Q: The target is a GntR family transcriptional regulator from Streptomycetaceae, possibly one domain of it, and the binder is an 88-residue helical minibinder. Here are the two chains.
Target: MPERSPRGTYLRLADALRAQISGDPTASLPSEAGLMELHGVSRTTVKRALDMIAAEGLIRSKPGIGWIVVGQEQKPPIFDQLAAMVAELNVGDPFPSEKHLTEQTGAARGTVRRALAQLEGAGILEVRHGKGRRVRALPAAQV
Starting binder: DDIKRLKRYIAIGEEAAKKDPKLYKEYIKTAKKLLKALKKGDYEKAYEYAIELMKVTAKIREKLKGALRYILTVFQRFLARLAAKLAQ

Backbone model:
């Protein structure tokens, strides 16, 4: 792997921003001026790095606010959150209980149960006799 | 672990492509190139393919709503982490 990027280049800043976003997607990005000061780089370098990671879909410009991390501004519906959890599992894996999902999502138990029923109806999850739910199919099959 | 996770996202894309093959064609192609580069230890190409895949995924995501859009948002965060690791 390359051990280094050219110093002061937009590529080095873009790599640092990718690391930051992947580590804590809820974190705010500093202003352009803040990034200039923090990283010791020109405004042109900051703009180029931000444009690069915006094209990658990691951030977007929000009028009146500045740059925001994609997915930061509001939680998706519970169904979408559960489908993304399925995406992180293999077919055949056990799926978490309603209690665990309620705790993890912060949603009411009824809301979680309805989302689970939708995933079951879509053939993505299946109920096993006395053993809860397991992943039956990839989340793209019906979603 | 990264390879297993990438394989899952390739499979998700292949399943999604059954309903819209043209939309996911470049995603699947680029993701498979990334997978091959990772398996060969060609980390310079893997970095390039990870960046390319993020751009391709962003374009697909713009046309999606609901669960697949969020799944691809999570995938882009995974790709960002992978690219950052490969840049070291």
């Amino acid at each position: 792997m390359p051990e280094r990027s050219p110093r002061g280049t937009y590529l080095r800043l873009a790599d640092a921003l990718r690391a930051q976003i992947s580590g804590d997607p809820t974190a705010s990005l500093p202003s352009e001026a803040g990034l200039m000061e923090l990283h010791g780089v020109s405004r042109t370098t900051v703009k180029r790095a931000l444009d690069m990671i915006a094209a990658e879909g990691l951030i977007r410009s929000k009028p009146g606010i500045g740059w925001i991390v994609v997915g930061q501004e509001q939680k998706p519906p519970i169904f979408d959150q559960l489908a993304a959890m399925v995406a992180e599992l293999n077919v055949g894996d056990p799926f978490p209980s309603e209690k665990h999902l309620t705790e993890q999502t912060g949603a009411a138990r009824g809301t979680v149960r309805r989302a689970l029923a939708q995933l079951e109806g879509a053939g993505i999850l299946e109920v096993r006799h006395g053993k809860g739910r397991r992943v039956r199919a990839l989340p793209a099959a019906q979603v | 672990d990264d390879i297993k996770r990438l394989k899952r996202y390739i499979a998700i894309g292949e399943e999604a492509a059954k309903k819209d093959p043209k939309l996911y064609k470049e995603y699947i192609k680029t993701a498979k190139k990334l997978l091959k580069a990772l398996k060969k230890g060609d980390y310079e190409k893997a970095y390039e393919y990870a960046i390319e895949l993020m751009k391709v995924t962003a374009k697909i995501r713009e046309k999606l709503k609901g669960a697949l859009r969020y799944i691809l948002t999570v995938f882009q965060r995974f790709l960002a982490r992978l690219a950052a690791k490969l840049a070291q």
How does the starting design sit?

A: It lies mainly through helices 1, 3 and 4. On helix 1, binder R5, R8 and Y9 gather around the target's E88, and I12 packs on A87, L138 and P139. On helix 3, Y47 meets D15 and R18, while I51, M54 and K55 reach E56. Helix 4 covers the most ground: A67 and Y70 lie by D80, I71 packs among A83, A84, A87 and P139, and R77 reaches P25 and V70. Small alanines, A80, A84 and A87, let the helix run close to R18, A19 and D15. Every gain, loss or lack of change described here is a computational estimate, not a measurement, and so are the structures.

Q: The first trial makes three changes: R8T and I12W on helix 1, and A84L on helix 4. What happens?

A: The modelled interface deteriorates badly, and the parent stays as it was. The model finds no placement it trusts. In the parent, R8 hydrogen-bonds to the backbone of E88 and packs on it, I12 packs on A87, L138 and P139, and A84 sits against A19. Threonine is shorter and uncharged, whereas tryptophan and leucine are bulkier than what they replace, so lost reach or crowding may be to blame. The trial can't say which change matters most.

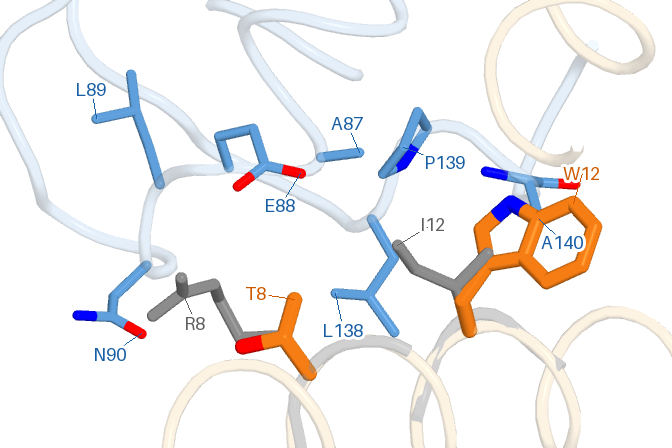
R8T and I12W, with the old side chains gray, the new ones orange and the target's A87, E88, L89, N90, L138, P139 and A140 blue; the variant is laid onto the earlier design's pose. The close-ups each come from a single predicted structure, whose polar contacts are dashed; the text follows the consensus of the predictions, so the two can differ.

Q: Next come Y9H on helix 1 and Y47N on helix 3. Do they help?

A: The modelled interaction gets stronger, so H9 and N47 both join the parent. H9 keeps the hydrogen bond to E88 but not the tyrosine's packing. N47 gives up the contacts with D15 and R18 and now only grazes the target's R7. Contacts are lost overall, so they don't explain the gain.

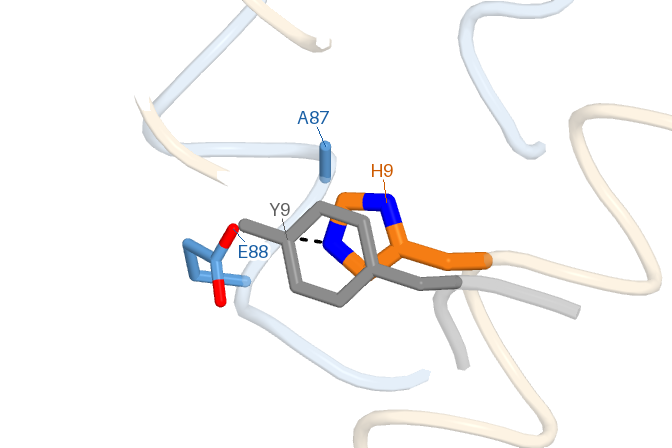
Y9H beside the target's A87 and E88.

Q: On helix 4, I71V trims a side chain and A80E puts a charge in place of a small one. How does the pair fare?

A: It scores far below the parent, which is kept. The binder loses its trusted position. I71 had packed on A83, A84, A87 and P139, and A80 on R18 and L58. Valine is only slightly smaller than isoleucine, while glutamate brings both bulk and charge, so A80E may be the costlier change, though the two are not separated.

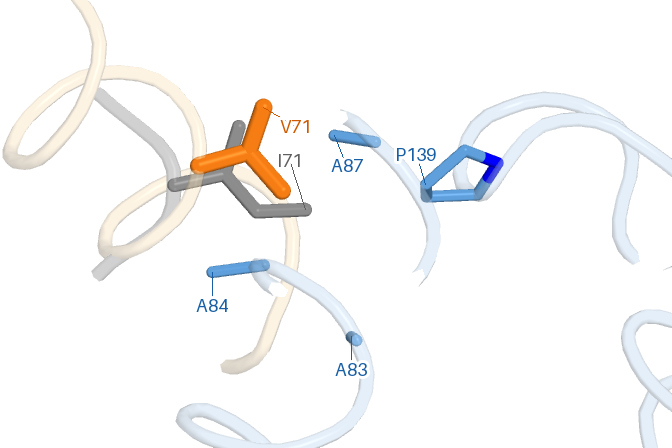
I71V beside the target's A83, A84, A87 and P139.

Q: Three changes follow: A16L on helix 1, M54I on helix 3 and R77M on helix 4. What is the verdict?

A: The modelled interface improves, and all three changes are carried forward. L16 now packs on A140, which A16 hardly reached. I54 keeps M54's contacts with E56 and L58. M77 stays on P25 and adds V69, but gives up R77's hydrogen bond to the backbone of V70. Elsewhere, R8 gains a salt bridge with E88 and K19 packs on A141, while Q76 loses its hold on E56 and G57. More nonpolar contact may account for the gain, but no single change can claim it.

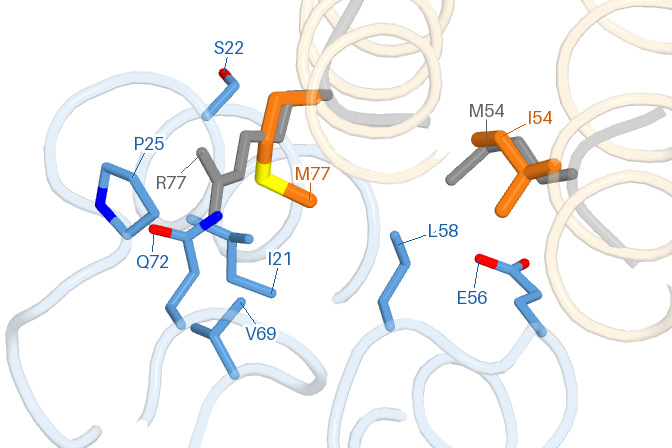
R77M and M54I beside the target's I21, S22, P25, E56, L58, V69 and Q72.

Q: Now two arginines become nonpolar: R5F on helix 1 and R81L on helix 4. Is that tolerated?

A: No, the design is far less likely to bind, by the model, and the parent stands. No dependable docked position remains. R5 had packed on E88 and formed a salt bridge with it, which an uncharged phenylalanine cannot do. R81 only skirted S22, so losing the R5 charge is the likelier cause, though not a proven one.

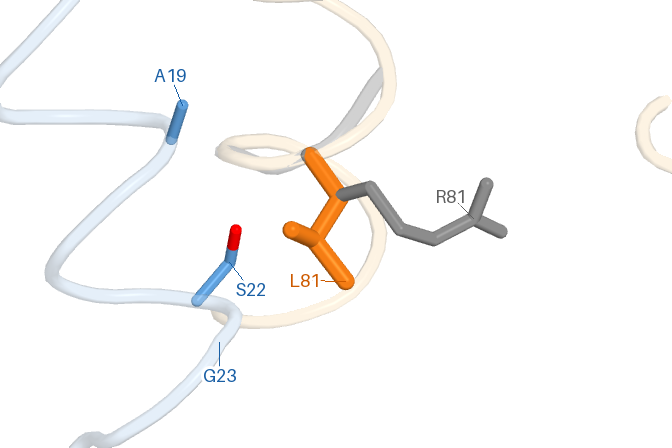
R81L beside the target's A19, S22 and G23, with the variant laid onto the earlier design's pose.

Q: What if arginines turn acidic instead, with R61E on helix 3 and R81D on helix 4?

A: The modelled interaction gets much weaker, and neither change is kept. The predicted placement is no longer reliable. R61 had packed on V70, and R81 had lain at the edge of S22. Both changes reverse a charge, which may be harmful, but such modest contacts don't explain so large a drop.

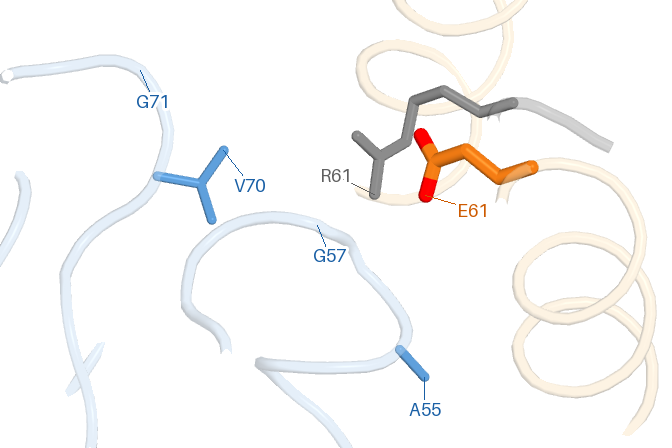
R61E beside the target's A55, G57, V70 and G71.

Q: Two large aromatics are next: R8Y on helix 1 and I71W on helix 4. Do they find room?

A: Apparently not: this trial scores far below the parent, which is unchanged. The model cannot place the binder with any certainty. R8 had a salt bridge with E88, a hydrogen bond to its backbone and packing on L89, while I71 filled the space among A83, A84, A87 and P139. Tyrosine lacks arginine's charge and tryptophan is much larger than isoleucine, so either could be at fault.

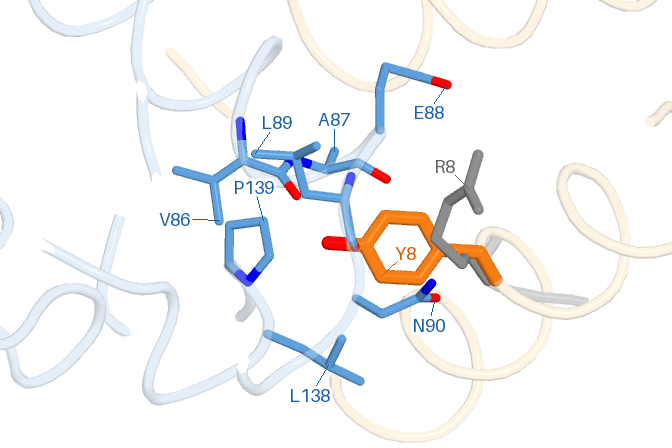
R8Y beside the target's V86, A87, E88, L89, N90, L138 and P139, with the variant laid onto the earlier design's pose.

Q: Helix 4 then takes three larger nonpolar side chains at once: A80L, R81M and A84L. What does that do?

A: The modelled interface deteriorates sharply, and the parent is retained. Here the binder moves to a different place on the target. L80 packs on L17, M81 on P30 and H39, and L84 on L13, L35 and H39. The parent's contacts from A80 to L58 and from A84 to R18 and A19 are gone, as are those of I51 with R18 and of I54 with E56 and L58. The added bulk probably no longer fits the close approach that the alanines allow.

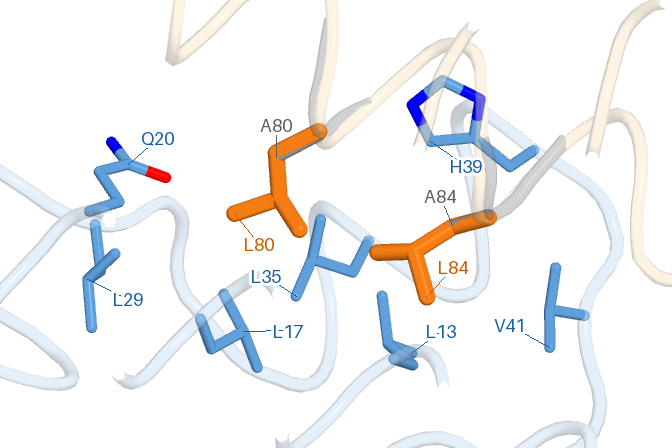
A84L and A80L beside the target's L13, L17, Q20, L29, L35, H39 and V41, with the old binder laid onto the new pose.

Q: Back on helix 1, H9F and I12M are tried together. Does the parent change?

A: It does not; the pair is far less likely to bind, by the model. The docked position becomes untrustworthy. H9 had hydrogen-bonded to E88, and I12 had packed on A87 and L138. Phenylalanine's side chain cannot hydrogen-bond as histidine's does, which may hurt, but I12M could contribute too.

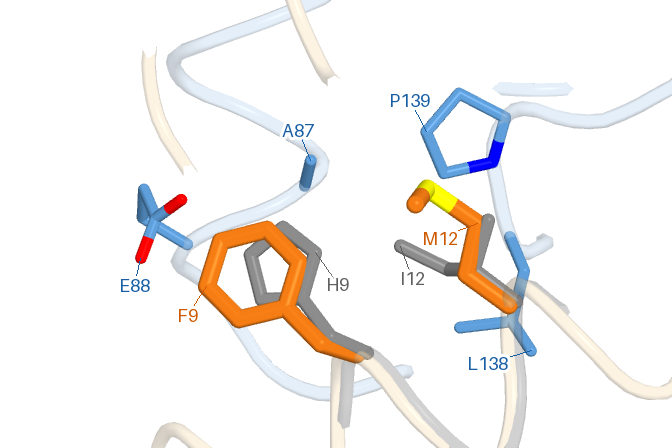
I12M and H9F beside the target's A87, E88, L138 and P139, with the variant laid onto the earlier design's pose.

Q: What about I12L on helix 1 with A58K on helix 3?

A: The modelled interaction gets far weaker, so both are dropped. Again no placement is convincing. Leucine is the same size as isoleucine but branches differently, whereas lysine is much longer than alanine and charged. A58 had only brushed E56 and G57, and the contacts don't settle which change does the damage.

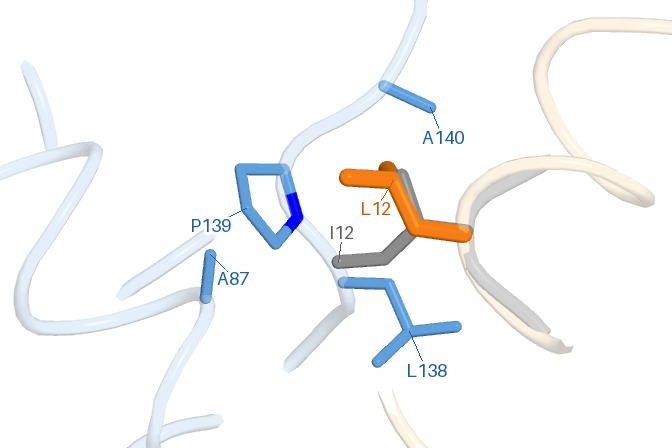
I12L beside the target's A87, L138, P139 and A140, with the variant laid onto the earlier design's pose.

Q: The next trial combines R8I and E15Q on helix 1 with A83S on helix 4. How does it compare?

A: It scores far below the parent, which carries on. The model loses confidence in where the binder sits. E15 had little contact with L138 and A140, and A83 little with R18. R8 had much more, including its salt bridge with E88, which isoleucine cannot form. That loss is the most plausible reason, though the changes came as a set.

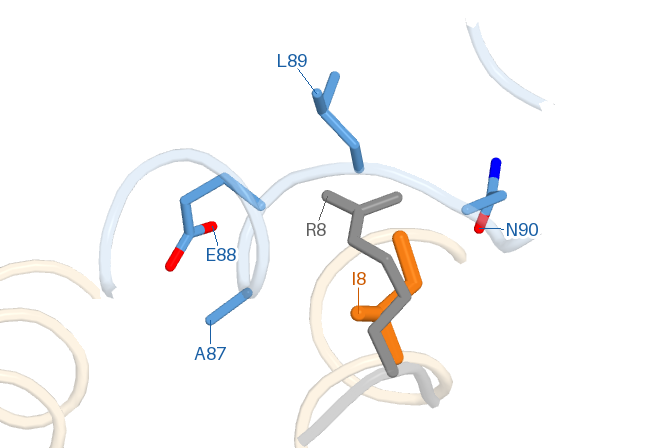
R8I beside the target's A87, E88, L89 and N90, with the variant laid onto the earlier design's pose.

Q: Suppose R5 keeps its charge as R5K while R8 is reversed as R8D. What then?

A: The modelled interface deteriorates greatly, and the parent remains. No credible pose survives. Both arginines had salt bridges with E88. Lysine could still pair with it, but aspartate would repel it, so R8D looks the more harmful, as far as a paired trial can show.

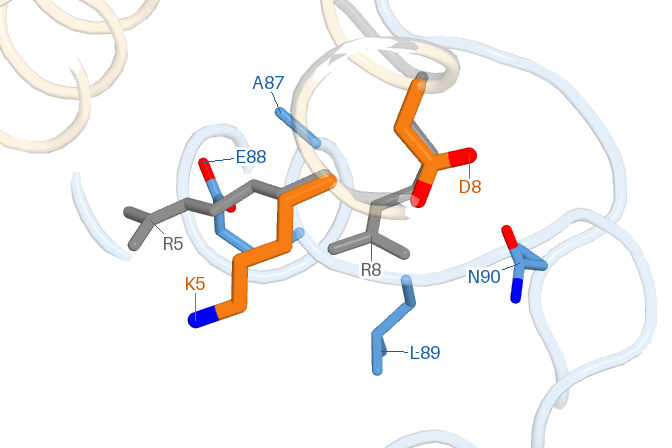
R8D and R5K beside the target's A87, E88, L89 and N90, with the variant laid onto the earlier design's pose.

Q: On helix 4, Q76M and A84E come together. Are they an improvement?

A: No, the pair is far less likely to bind, by the model, and is not adopted. The interface is still visible this time. M76 packs on G57, where Q76 had touched E56, G57 and L58 only lightly. E84 stays on A19 but loses R18, and I12 loses A87. These shifts seem too small to explain the size of the fall.

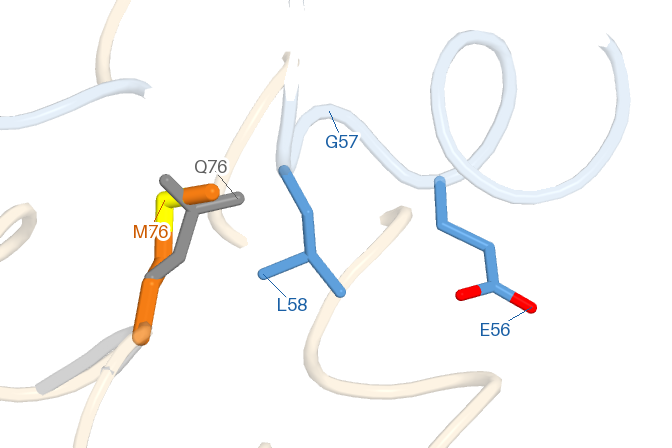
Q76M beside the target's E56, G57 and L58.

Q: Three phenylalanines follow: L16F, R61F and Y70F. Where does that leave the design?

A: Much weaker in the modelled interaction, with the parent untouched. The binder has no position the model will stand behind. L16 had packed on A140, R61 on V70, and Y70 on P76, D80, Q81 and A84. Y70F removes only a hydroxyl, while R61F removes a charge and L16F adds bulk; the trial cannot apportion the loss.

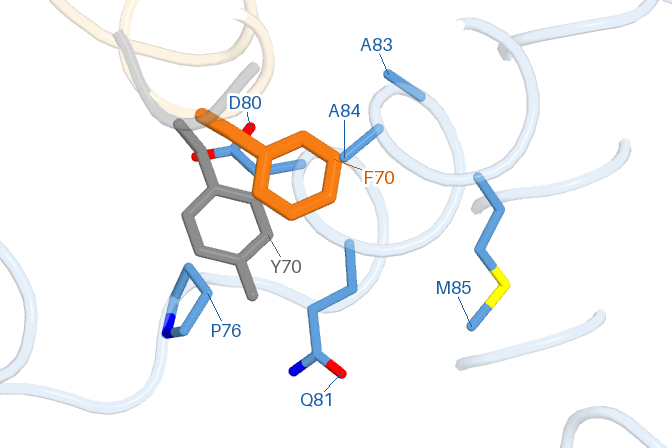
Y70F beside the target's P76, D80, Q81, A83, A84 and M85, with the variant laid onto the earlier design's pose.

Q: The same two helices are tested again with L16D and Y70I. Any better?

A: No, this trial also scores far below the parent, which holds. The predicted docking falls apart. Aspartate puts a charge where L16 had packed on A140, and isoleucine lacks the aromatic ring that Y70 laid against P76, D80, Q81 and A84. Either mismatch could be responsible.

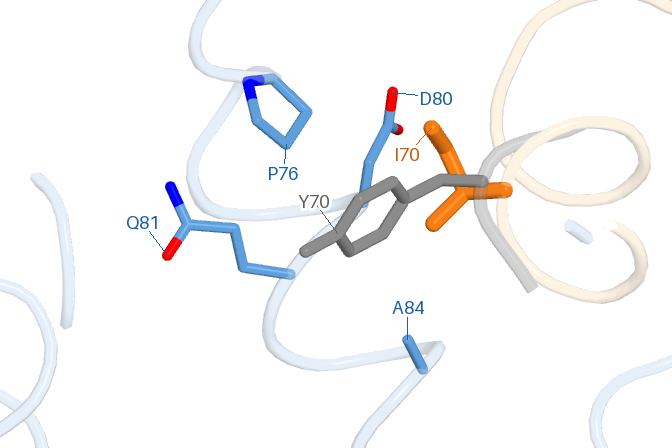
Y70I beside the target's P76, D80, Q81 and A84, with the variant laid onto the earlier design's pose.

Q: I12L returns, now with K55P on helix 3. What does the model say?

A: The modelled interface deteriorates, plainly but less drastically, and the parent is kept. L12 leaves A87 and L138 for P139 and A140. P55 still packs on E56 but has no charge to offer it. R8's salt bridge with E88 and K19's contact with A141 also vanish. Proline tends to disrupt helices, which may add to the cost.

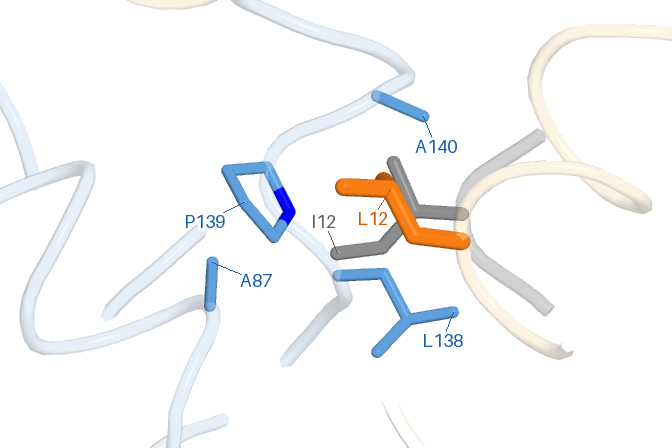
I12L beside the target's A87, L138, P139 and A140.

Q: So which design ends up best?

A: The parent from the A16L, M54I and R77M trial, which also carries Y9H and Y47N. By the model it is far more likely to bind than the starting design, and its predicted interface is confident.
Final binder: DDIKRLKRHIAIGEELAKKDPKLYKEYIKTAKKLLKALKKGDYEKANEYAIELIKVTAKIREKLKGALRYILTVFQMFLARLAAKLAQ

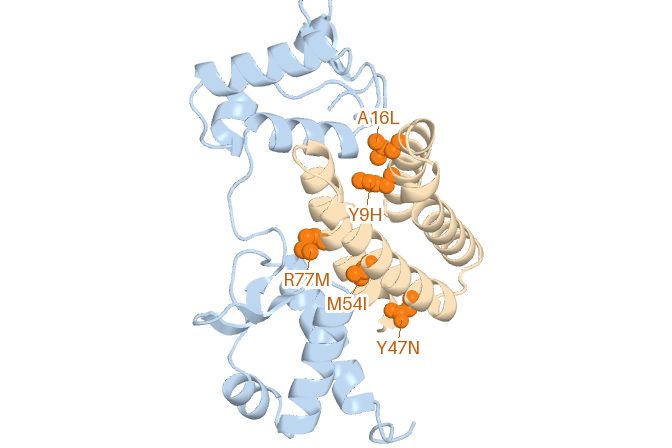
The whole final complex, with the target pale blue, the binder pale orange and the side chains that differ from the start shown as orange spheres.

Q: What, then, does this target want from a binder?

A: The predictions favor positive charge facing the target's E88: arginine at positions 5 and 8, with histidine at 9 as a hydrogen-bonding partner. Every replacement tried at R8 falls far short, though always alongside other changes. Next to that cluster, they favor isoleucine at 12 and 71 against A87 and its neighbors, and leucine at 16 on A140. Larger, smaller or differently branched substitutes at 12 and 71 all come in losing sets.

Helix 4 also favors tyrosine at 70 near P76 and D80, methionine at 77 on P25 and V69, and small alanines at 80 and 84 near L58, R18 and A19. Leucine or glutamate at either alanine appears only in trials that fare far worse. On helix 3, isoleucine at 54 suits L58, and lysine at 55 offers E56 a positive charge. The arginines at 61 and 81 are best left alone, although their contacts don't show why.

The things to avoid are losing or reversing charge near E88, adding bulk where helix 4 runs close, and placing a charge at 16. Since the changes were tried in groups, these remain leanings of the model, not proven rules for single residues.